Designing a minibinder against a cyanovirin-N domain protein

A tryptophan stands out at this site, among isoleucines, a tyrosine and several acidic residues. The target is a cyanovirin-N domain-containing protein from Cladorrhinum samala, and the binder is a helical miniprotein of 75 residues.

Target sequence: MKFTLATITLGLAALPEFASAAGNFLASCKDIYWINPNFLVATCKKKDGTWMKTRQDMNLCIGLIGDWILYAEDEGHAFYDLPWGVGGAELEGAVITTYGDLDRSSMSKLDLNTMVENRDGYMWCMGHRSAPYSGK

Starting binder: MKTLAERNVEMFESIAAELAKLESVEEVAPVLRKYFGGEAPQILANSEGRTLAEIRELMEKSLARYQERVRRERQ

In silico complex, binder last:
């Protein structure tokens, strides 16, 4: 019996690549909040030690299954399609919760710390850089 | 080169076709792993307790949404 499974099939286009761990922004970002329908705001530490307030358009990084299941997806545009009259979305810490109905019996959670990274004061997700933000 | 919306139409069409062949909700997980890869565990957790019919409906709603985006792109 030969075991040759140590060979990793590189370049196989049919398999999704392992997503790199492009997260952990909570380690160096603070004052995190959400501006409906689609903006994540945080104050993130730059490499020079100063802090920058920054805002990310999460439509660039989050997709939607059905009416309420959020997941990480490049250019997913989830927040254009959420039925805001049904349940909306809420942020607690870095966990966004969505509801598919008014009685909140359909619920999903997405932990943004698994997908948002601070790079020199900018929040990055799915290859998209946030912008400096000076609003409230 | 296909747009992201066009690629998503193809993906959700394929998901819907595979789900249509299933007989039980327990068979859904391999289909989601095939199409969503590393995101499948989070999606499965958020769909826990749903029937096969409910999961089919979720995927059909997503397909319809991306079909509408493709129509808008072509105008």
């Amino acid at each position: 019996m030969k075991f040759t499974l140590a060979t990793i099939t590189l370049g196989l286009a049919a398999l999704p690549e392992f997503a790199s761990a492009a997260g952990n922004f909570l380690a160096s970002c603070k004052d995190i909040y959400w501006i409906n329908p689609n903006f994540l705001v945080a104050t993130c530490k730059k490499k020079d030690g100063t802090w920058m307030k920054t805002r990310q358009d999460m439509n660039l990084c989050i997709g939607l299954i059905g009416d309420w299941i959020l997941y990480a997806e490049d250019e997913g545009h989830a927040f254009y399609d959420l039925p805001w009259g049904v349940g909306g979305a809420e942020l607690e810490g870095a966990v966004i919760t969505t509801y598919g109905d008014l009685d909140r019996s359909s619920m999903s959670k997405l932990d943004l710390n698994t997908m948002v990274e601070n790079r020199d004061g900018y929040m990055w997700c799915m290859g998209h850089r946030s912008a400096p933000y000076s609003g409230k | 080169m296909k747009t992201l919306a066009e690629r998503n139409v193809e993906m959700f069409e394929s998901i819907a076709a595979e789900l249509a062949k299933l007989e039980s909700v327990e068979e859904v997980a391999p289909v989601l792993r095939k199409y969503f890869g590393g995101e499948a565990p989070q999606i499965l957790a958020n769909s826990e307790g749903r029937t096969l019919a409910e999961i089919r409906e979720l995927m059909e709603k997503s397909l319809a949404r991306y079909q509408e985006r493709v129509r808008r792109e072509r105008q």

Every structure here is modelled, and every verdict on binding is a prediction drawn from a computed interface, not a measurement. Each round makes one or more substitutions in the best binder so far, which we call the baseline.

Round 1. How should we rate Leu58Phe as a change to binding? Prediction: harmful, most likely. In binder helix 4, Leu58 rests against the target's Gly66 and Trp68, with a main-chain hydrogen bond to that glycine. With phenylalanine, the binder cannot be placed reliably. An aromatic ring may be too bulky where the backbones come so close. The starting design remains the baseline.

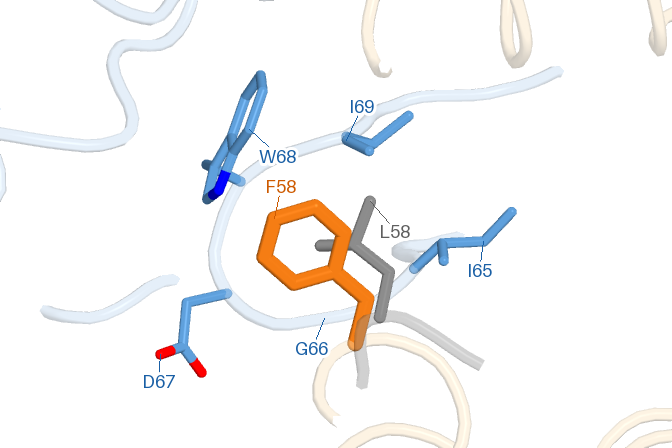
Leu58Phe is shown with the old side chain in gray, the new one in orange, and target residues Ile65 through Ile69 in blue. These views use one predicted model apiece and draw its polar contacts as dashes; some don't hold up in repeat predictions, and the text doesn't count them.

Round 2. Might a variant with Gly37Phe, Gln42Leu and Arg65Phe bind more poorly? Prediction: yes, poorer binding is expected. The binder's Gly37, in a loop, has no lasting target contact. Its Gln42, in helix 3, hydrogen-bonds to the backbone of target Leu70 and Lys109, while its Arg65, in helix 4, forms a salt bridge with target Asp81. Hydrophobic side chains cannot supply these bonds, but the variant's position is uncertain and no substitution can be singled out. None is kept.

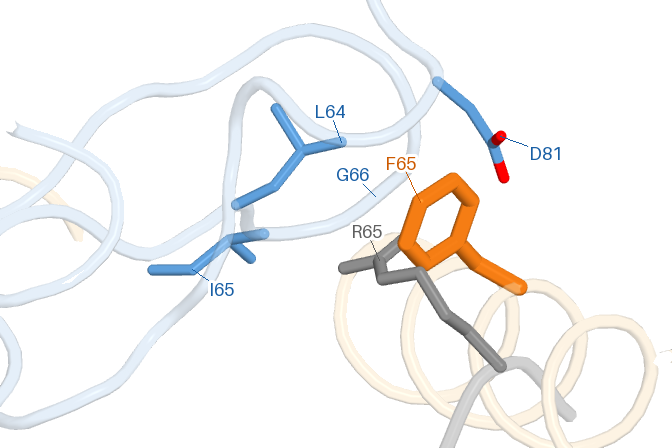
Arg65Phe is shown with target Leu64, Ile65, Gly66 and Asp81.

Round 3. Does Met11Phe reduce affinity for the target? Prediction: no, it leaves it about the same. Met11, in binder helix 1, only grazes target Tyr71, and phenylalanine finds no consistent partner. Neither hydrophobic side chain seems to contribute much, and the baseline keeps methionine.

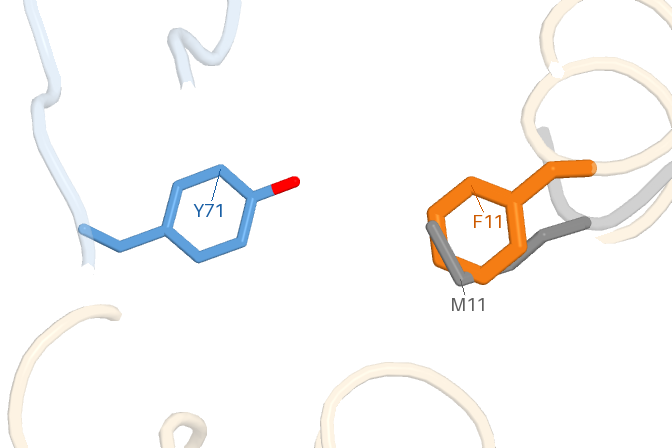
Met11Phe is shown beside target Tyr71.

Round 4. After Asn46Phe, does binding go down? Prediction: yes, it goes down. Asn46, in binder helix 3, lies against target Ile69 and Ser108 and hydrogen-bonds to the backbone of target Lys109. The variant has no dependable docked structure, perhaps because a ring needs more room than this spot offers. The baseline stands.

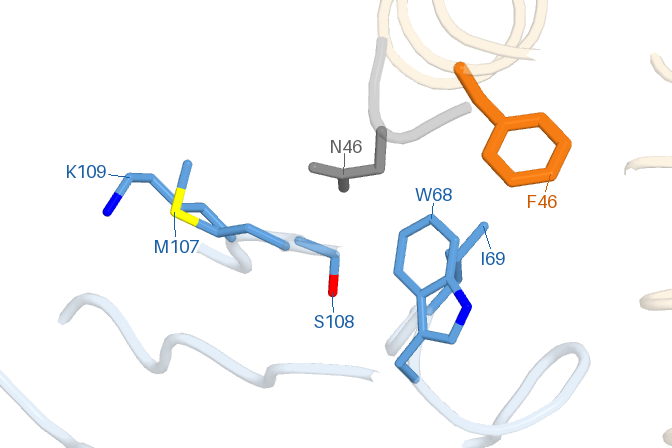
Asn46Phe is overlaid on the baseline pose, near target Trp68, Ile69, Ser108 and Lys109.

Round 5. How does Leu58His rate as a modification to binding? Prediction: most likely harmful. The leucine that meets target Gly66 and Trp68 again gives way to a ring, and again no clear binding arrangement emerges. Histidine is more polar than phenylalanine, so their shared rigid bulk is the likelier problem. Leucine stays.

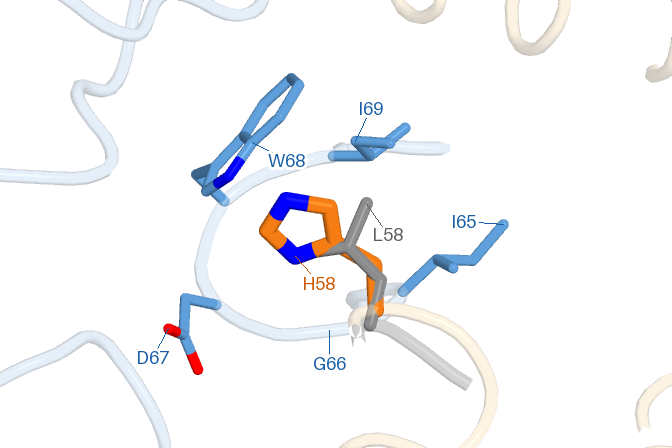
Leu58His is shown with target residues Ile65 through Ile69.

Round 6. Should we expect poorer binding from Asn46Val, Arg50Phe and Met59Asn together? Prediction: yes, it should be poorer. The binder gives up the Asn46 amide, a loop arginine that touches target Trp68 and hydrogen-bonds to target Ser106, and a helix 4 methionine that covers target Ile65. The resulting complex is too uncertain to tell us which loss matters, and the baseline is unchanged.

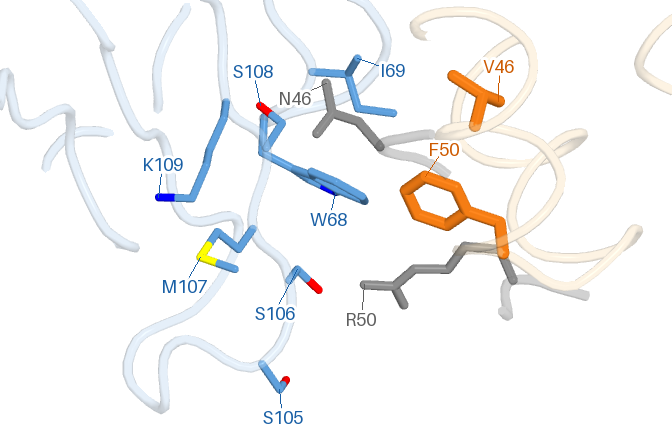
Asn46Val and Arg50Phe are overlaid on the baseline pose, with target Trp68, Ile69 and Ser105 through Lys109.

Round 7. Does Met11Arg lower the binder's affinity? Prediction: no, it raises it greatly. Where methionine merely brushes target Tyr71, arginine forms a salt bridge with target Glu73. Since phenylalanine here makes little difference, the gain probably comes from a positive charge long enough in reach to meet the target's acidic loop. Arg11 enters the baseline.

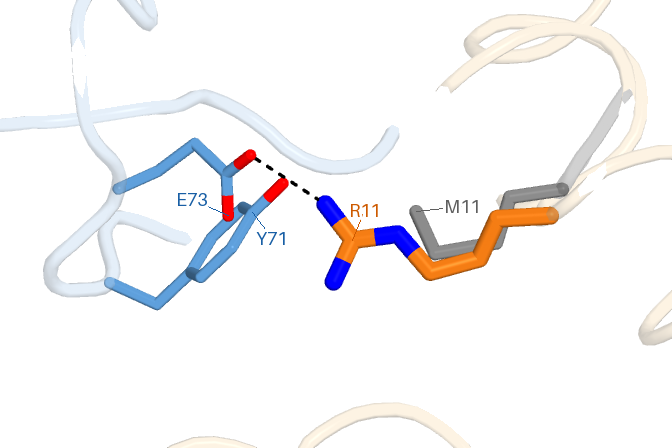
Met11Arg is shown with target Tyr71 and Glu73.

Round 8. Might Gln42Met, Asn46Gln and Arg50Val together weaken binding? Prediction: yes, much weaker binding is expected. In the baseline, binder Gln42 hydrogen-bonds to target Leu70 and Lys109, binder Asn46 to target Ser108 and Lys109, and binder Arg50 to target Ser105 and Ser106. The variant finds no convincing placement. Disturbing this polar network is a plausible cause, though we cannot divide the blame. All three substitutions are dropped.

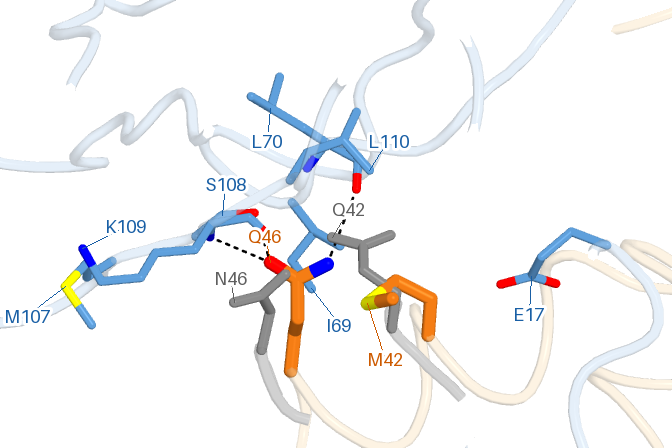
Asn46Gln and Gln42Met are shown with target residues including Ile69, Leu70 and Met107 through Leu110.

Round 9. With Arg65Phe alone, does binding decline? Prediction: yes, it declines. Binder Arg65 pairs with target Asp81 and hydrogen-bonds to the backbone of target Leu64 and Gly66. Phenylalanine instead leans on target Gly66, Asp67 and Trp84, and binder Lys61 gains contact with the same glycine. The new packing apparently cannot repay the lost polar bonds, so arginine stays.

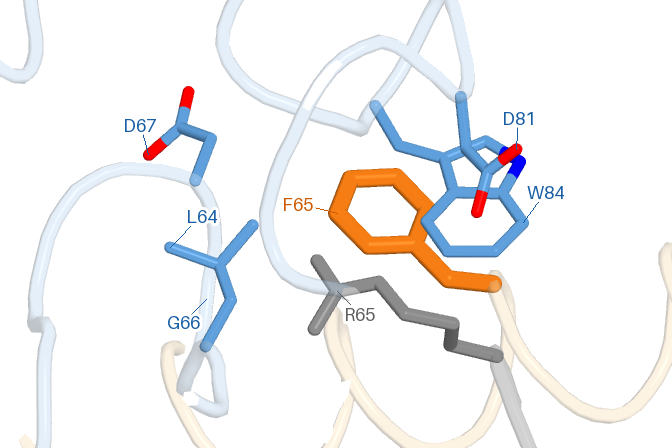
Arg65Phe is shown with target Leu64, Gly66, Asp67, Asp81 and Trp84.

Round 10. How would you rate the effect of Leu4Lys on binding? Prediction: beneficial, most likely. Leu4, in binder helix 1, simply touches target Glu75. Lysine keeps that contact and adds a salt bridge to target Glu73 and a hydrogen bond to the backbone of target Asp74. It seems to suit this loop because its carbon chain can still pack while its tip complements the charge. Lys4 is carried forward.

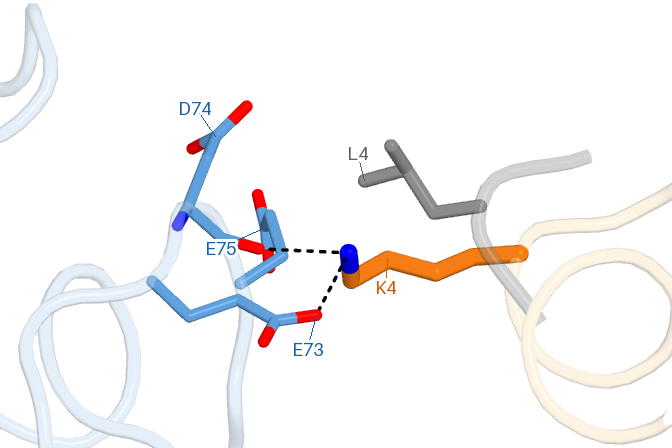
Leu4Lys is shown with target Glu73, Asp74 and Glu75.

Round 11. Might the Phe36Tyr variant bind less well? Prediction: yes, poorer binding is expected. Either ring, projecting from binder helix 2, sits against target Ile65 and Tyr71. Elsewhere, binder Lys4 loses its packing with target Glu75, and binder Glu39 with target Tyr71. The added hydroxyl may shift the fit, but the local contacts do not explain the result. We keep phenylalanine.

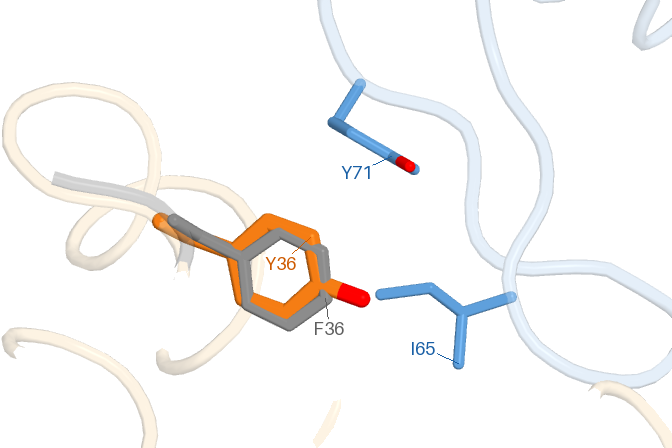
Phe36Tyr is shown with target Ile65 and Tyr71.

Round 12. Does Ser62Val reduce affinity? Prediction: yes, it reduces it sharply. Ser62, in binder helix 4, hydrogen-bonds to the backbone of target Gly66, and with valine the binder has no reliable seat. Valine lacks the hydroxyl and adds a branch, so it may both remove a bond and crowd the target's main chain. The baseline keeps serine.

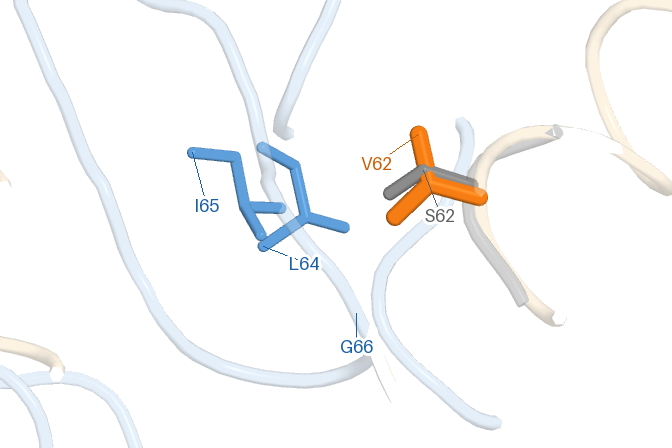
Ser62Val is overlaid on the baseline pose, beside target Leu64, Ile65 and Gly66.

Round 13. After Asn46Lys, does binding fall? Prediction: yes, it falls a long way. Lysine keeps asparagine's bond to the backbone of target Lys109, adds one to target Leu70, and trades packing on target Ser108 for Ile69. Binder Leu58 and Tyr66 also gain bonds to the target backbone. However, binder Gln42 loses its hold on target Leu70, Lys109 and Leu110, suggesting that the longer side chain displaces its neighbour. Asparagine stays.

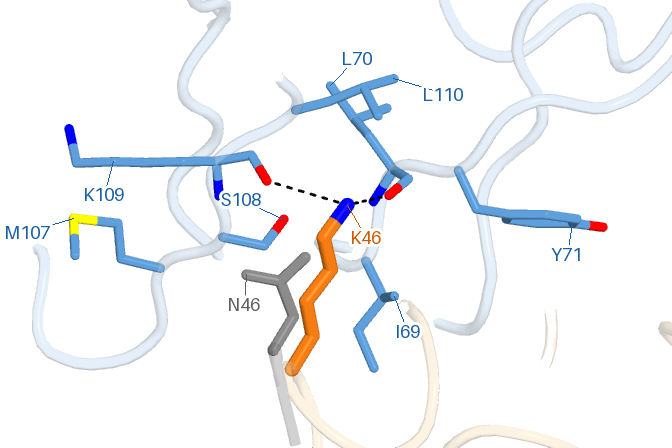
Asn46Lys is shown with target Ile69 through Tyr71 and Met107 through Leu110.

Round 14. How should we rate Gln42Ile, Arg50Tyr and Met59Lys as a set? Prediction: very harmful to binding, most likely. In the baseline, binder Gln42 bonds to the target backbone, binder Arg50 lies against target Trp68, and binder Met59 meets target Ile65. No trustworthy arrangement emerges for the variant. Losing the amide or putting a charge beside isoleucine could be costly, but neither is tested alone. The baseline holds.

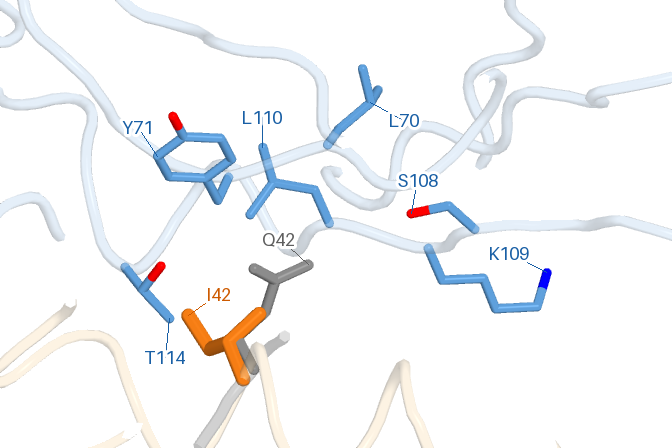
Gln42Ile is overlaid on the baseline pose, near target Leu70, Tyr71, Lys109 and Leu110.

Round 15. Would you expect Arg65Glu to bind more poorly? Prediction: yes, far more poorly. Glutamate loses arginine's bonds to target Leu64, Gly66 and Asp81 and touches only target Trp84. Binder Arg69 also loses its salt bridge to that aspartate, although binder Arg50 gains a bond to target Ser106. Phenylalanine here removes the positive charge, whereas glutamate reverses it, so repulsion may explain the larger penalty. Arg65 remains.

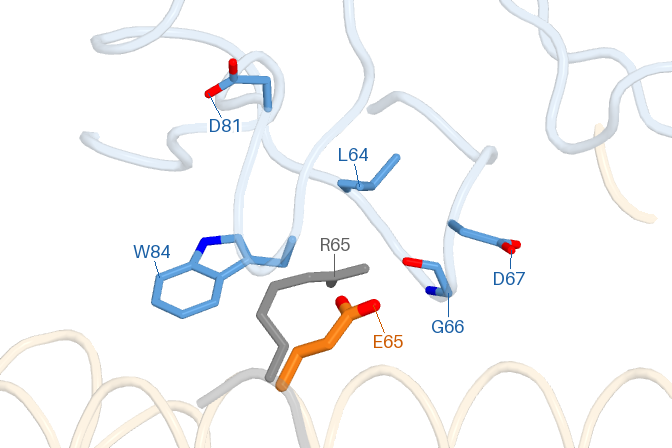
Arg65Glu is shown with target Leu64, Gly66, Asp67, Asp81 and Trp84.

Round 16. Do Asn8Arg, Leu58Ala and Arg72Glu together reduce affinity? Prediction: no, they raise it. Asn8, in binder helix 1, scarcely reaches target Glu73, whereas arginine forms a salt bridge with it and hydrogen-bonds to the backbone of target Asp74 and Glu75. Binder Lys4 shifts its charge pairing to those latter residues. Binder Ala58 still touches target Trp68 and exchanges packing on target Gly66 for a main-chain hydrogen bond. Position 72, in binder helix 4, has no regular target partner before or after. Arg8 is a tempting explanation, but its share is not isolated. All three join the baseline.

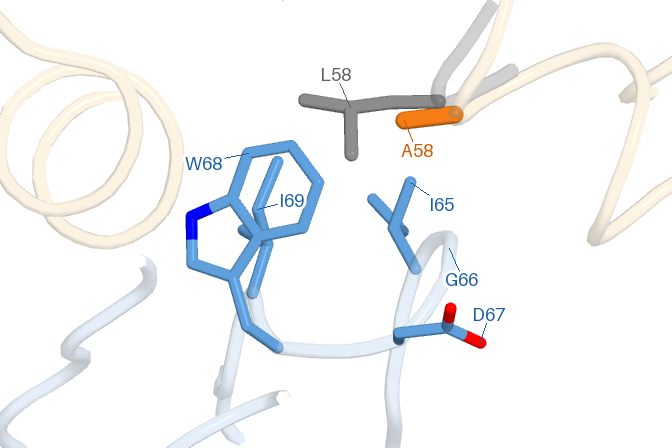
Leu58Ala is shown with target residues Ile65 through Ile69.

Round 17. After Phe12Met, does binding go down? Prediction: yes, it does. Phe12, in binder helix 1, rests on target Ile65, while methionine makes no lasting contact. Binder Lys4 loses packing with target Glu75 and binder Arg11 its bond to target Tyr71, though binder Ser62 gains one to target Leu64. The ring may help position the helix, and it stays.

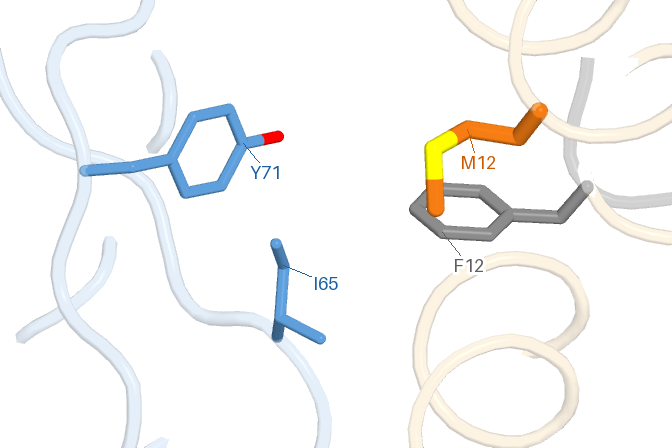
Phe12Met is shown with target Ile65 and Tyr71.

Round 18. How does Asn46Ser rate as a change to binding? Prediction: neutral, most likely. Binder Asn46 now hydrogen-bonds to target Trp68, Leu70, Ser108 and Lys109. Serine retains only the packing against target Ile69, but binder Gln42 regains a bond to the backbone of target Leu70. A small polar residue may let its neighbour compensate, as larger ones apparently do not. The baseline keeps asparagine.

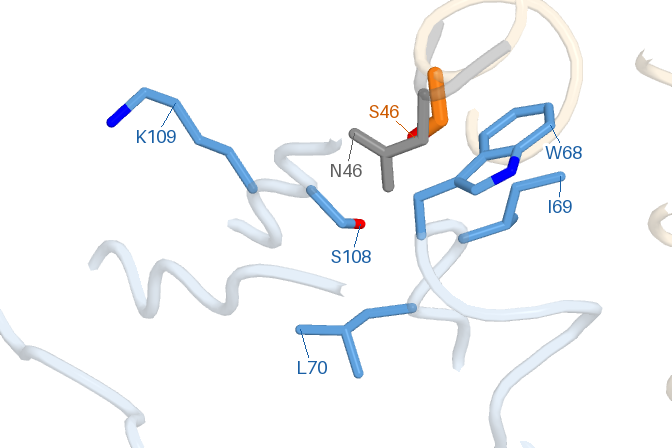
Asn46Ser is shown with target Trp68, Ile69, Leu70, Ser108 and Lys109.

The best design overall comes from round 16. It carries Leu4Lys, Asn8Arg, Met11Arg, Leu58Ala and Arg72Glu, has a confidently modelled interface, and is predicted to bind far better than the start.

Final binder: MKTKAERRVERFESIAAELAKLESVEEVAPVLRKYFGGEAPQILANSEGRTLAEIREAMEKSLARYQERVREERQ

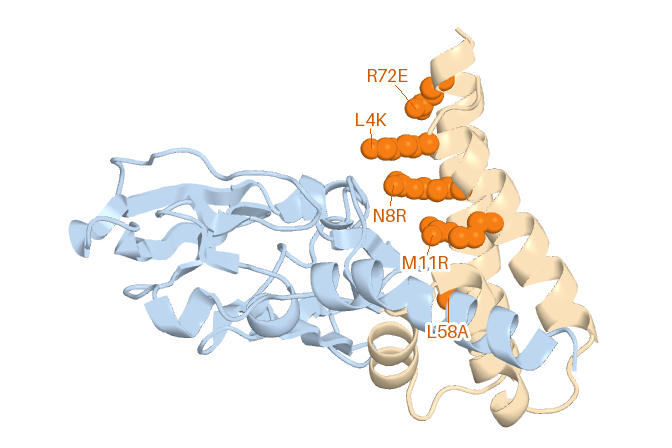
The whole final complex is shown with the target in pale blue, the binder in pale orange, and side chains that differ from the start as orange spheres.

So what does this target want? The predictions favor long, positive side chains facing its acidic residues. Binder Lys4, Arg8 and Arg11 meet the target loop from Glu73 to Glu75, with Arg11 giving the largest isolated gain. Binder Arg65 and Arg69 pair with target Asp81, and binder Lys61 with target Asp67. Around target Ile65 and Tyr71, the predictions favor a hydrophobic patch, with phenylalanine at binder positions 12 and 36, joined in the model by binder Ile43 and Met59.

Near the target's backbone, they favor compact residues on the binder: serine at 62, asparagine or serine at 46, and leucine or alanine at 58, the alanine tested only in combination. Binder Gln42 and Arg50 look worth keeping, though neither is changed alone. The substitutions to avoid, on these predictions, are rings at 46 or 58, lysine at 46, valine at 62, methionine at 12, tyrosine at 36, and a hydrophobic or acidic replacement for Arg65.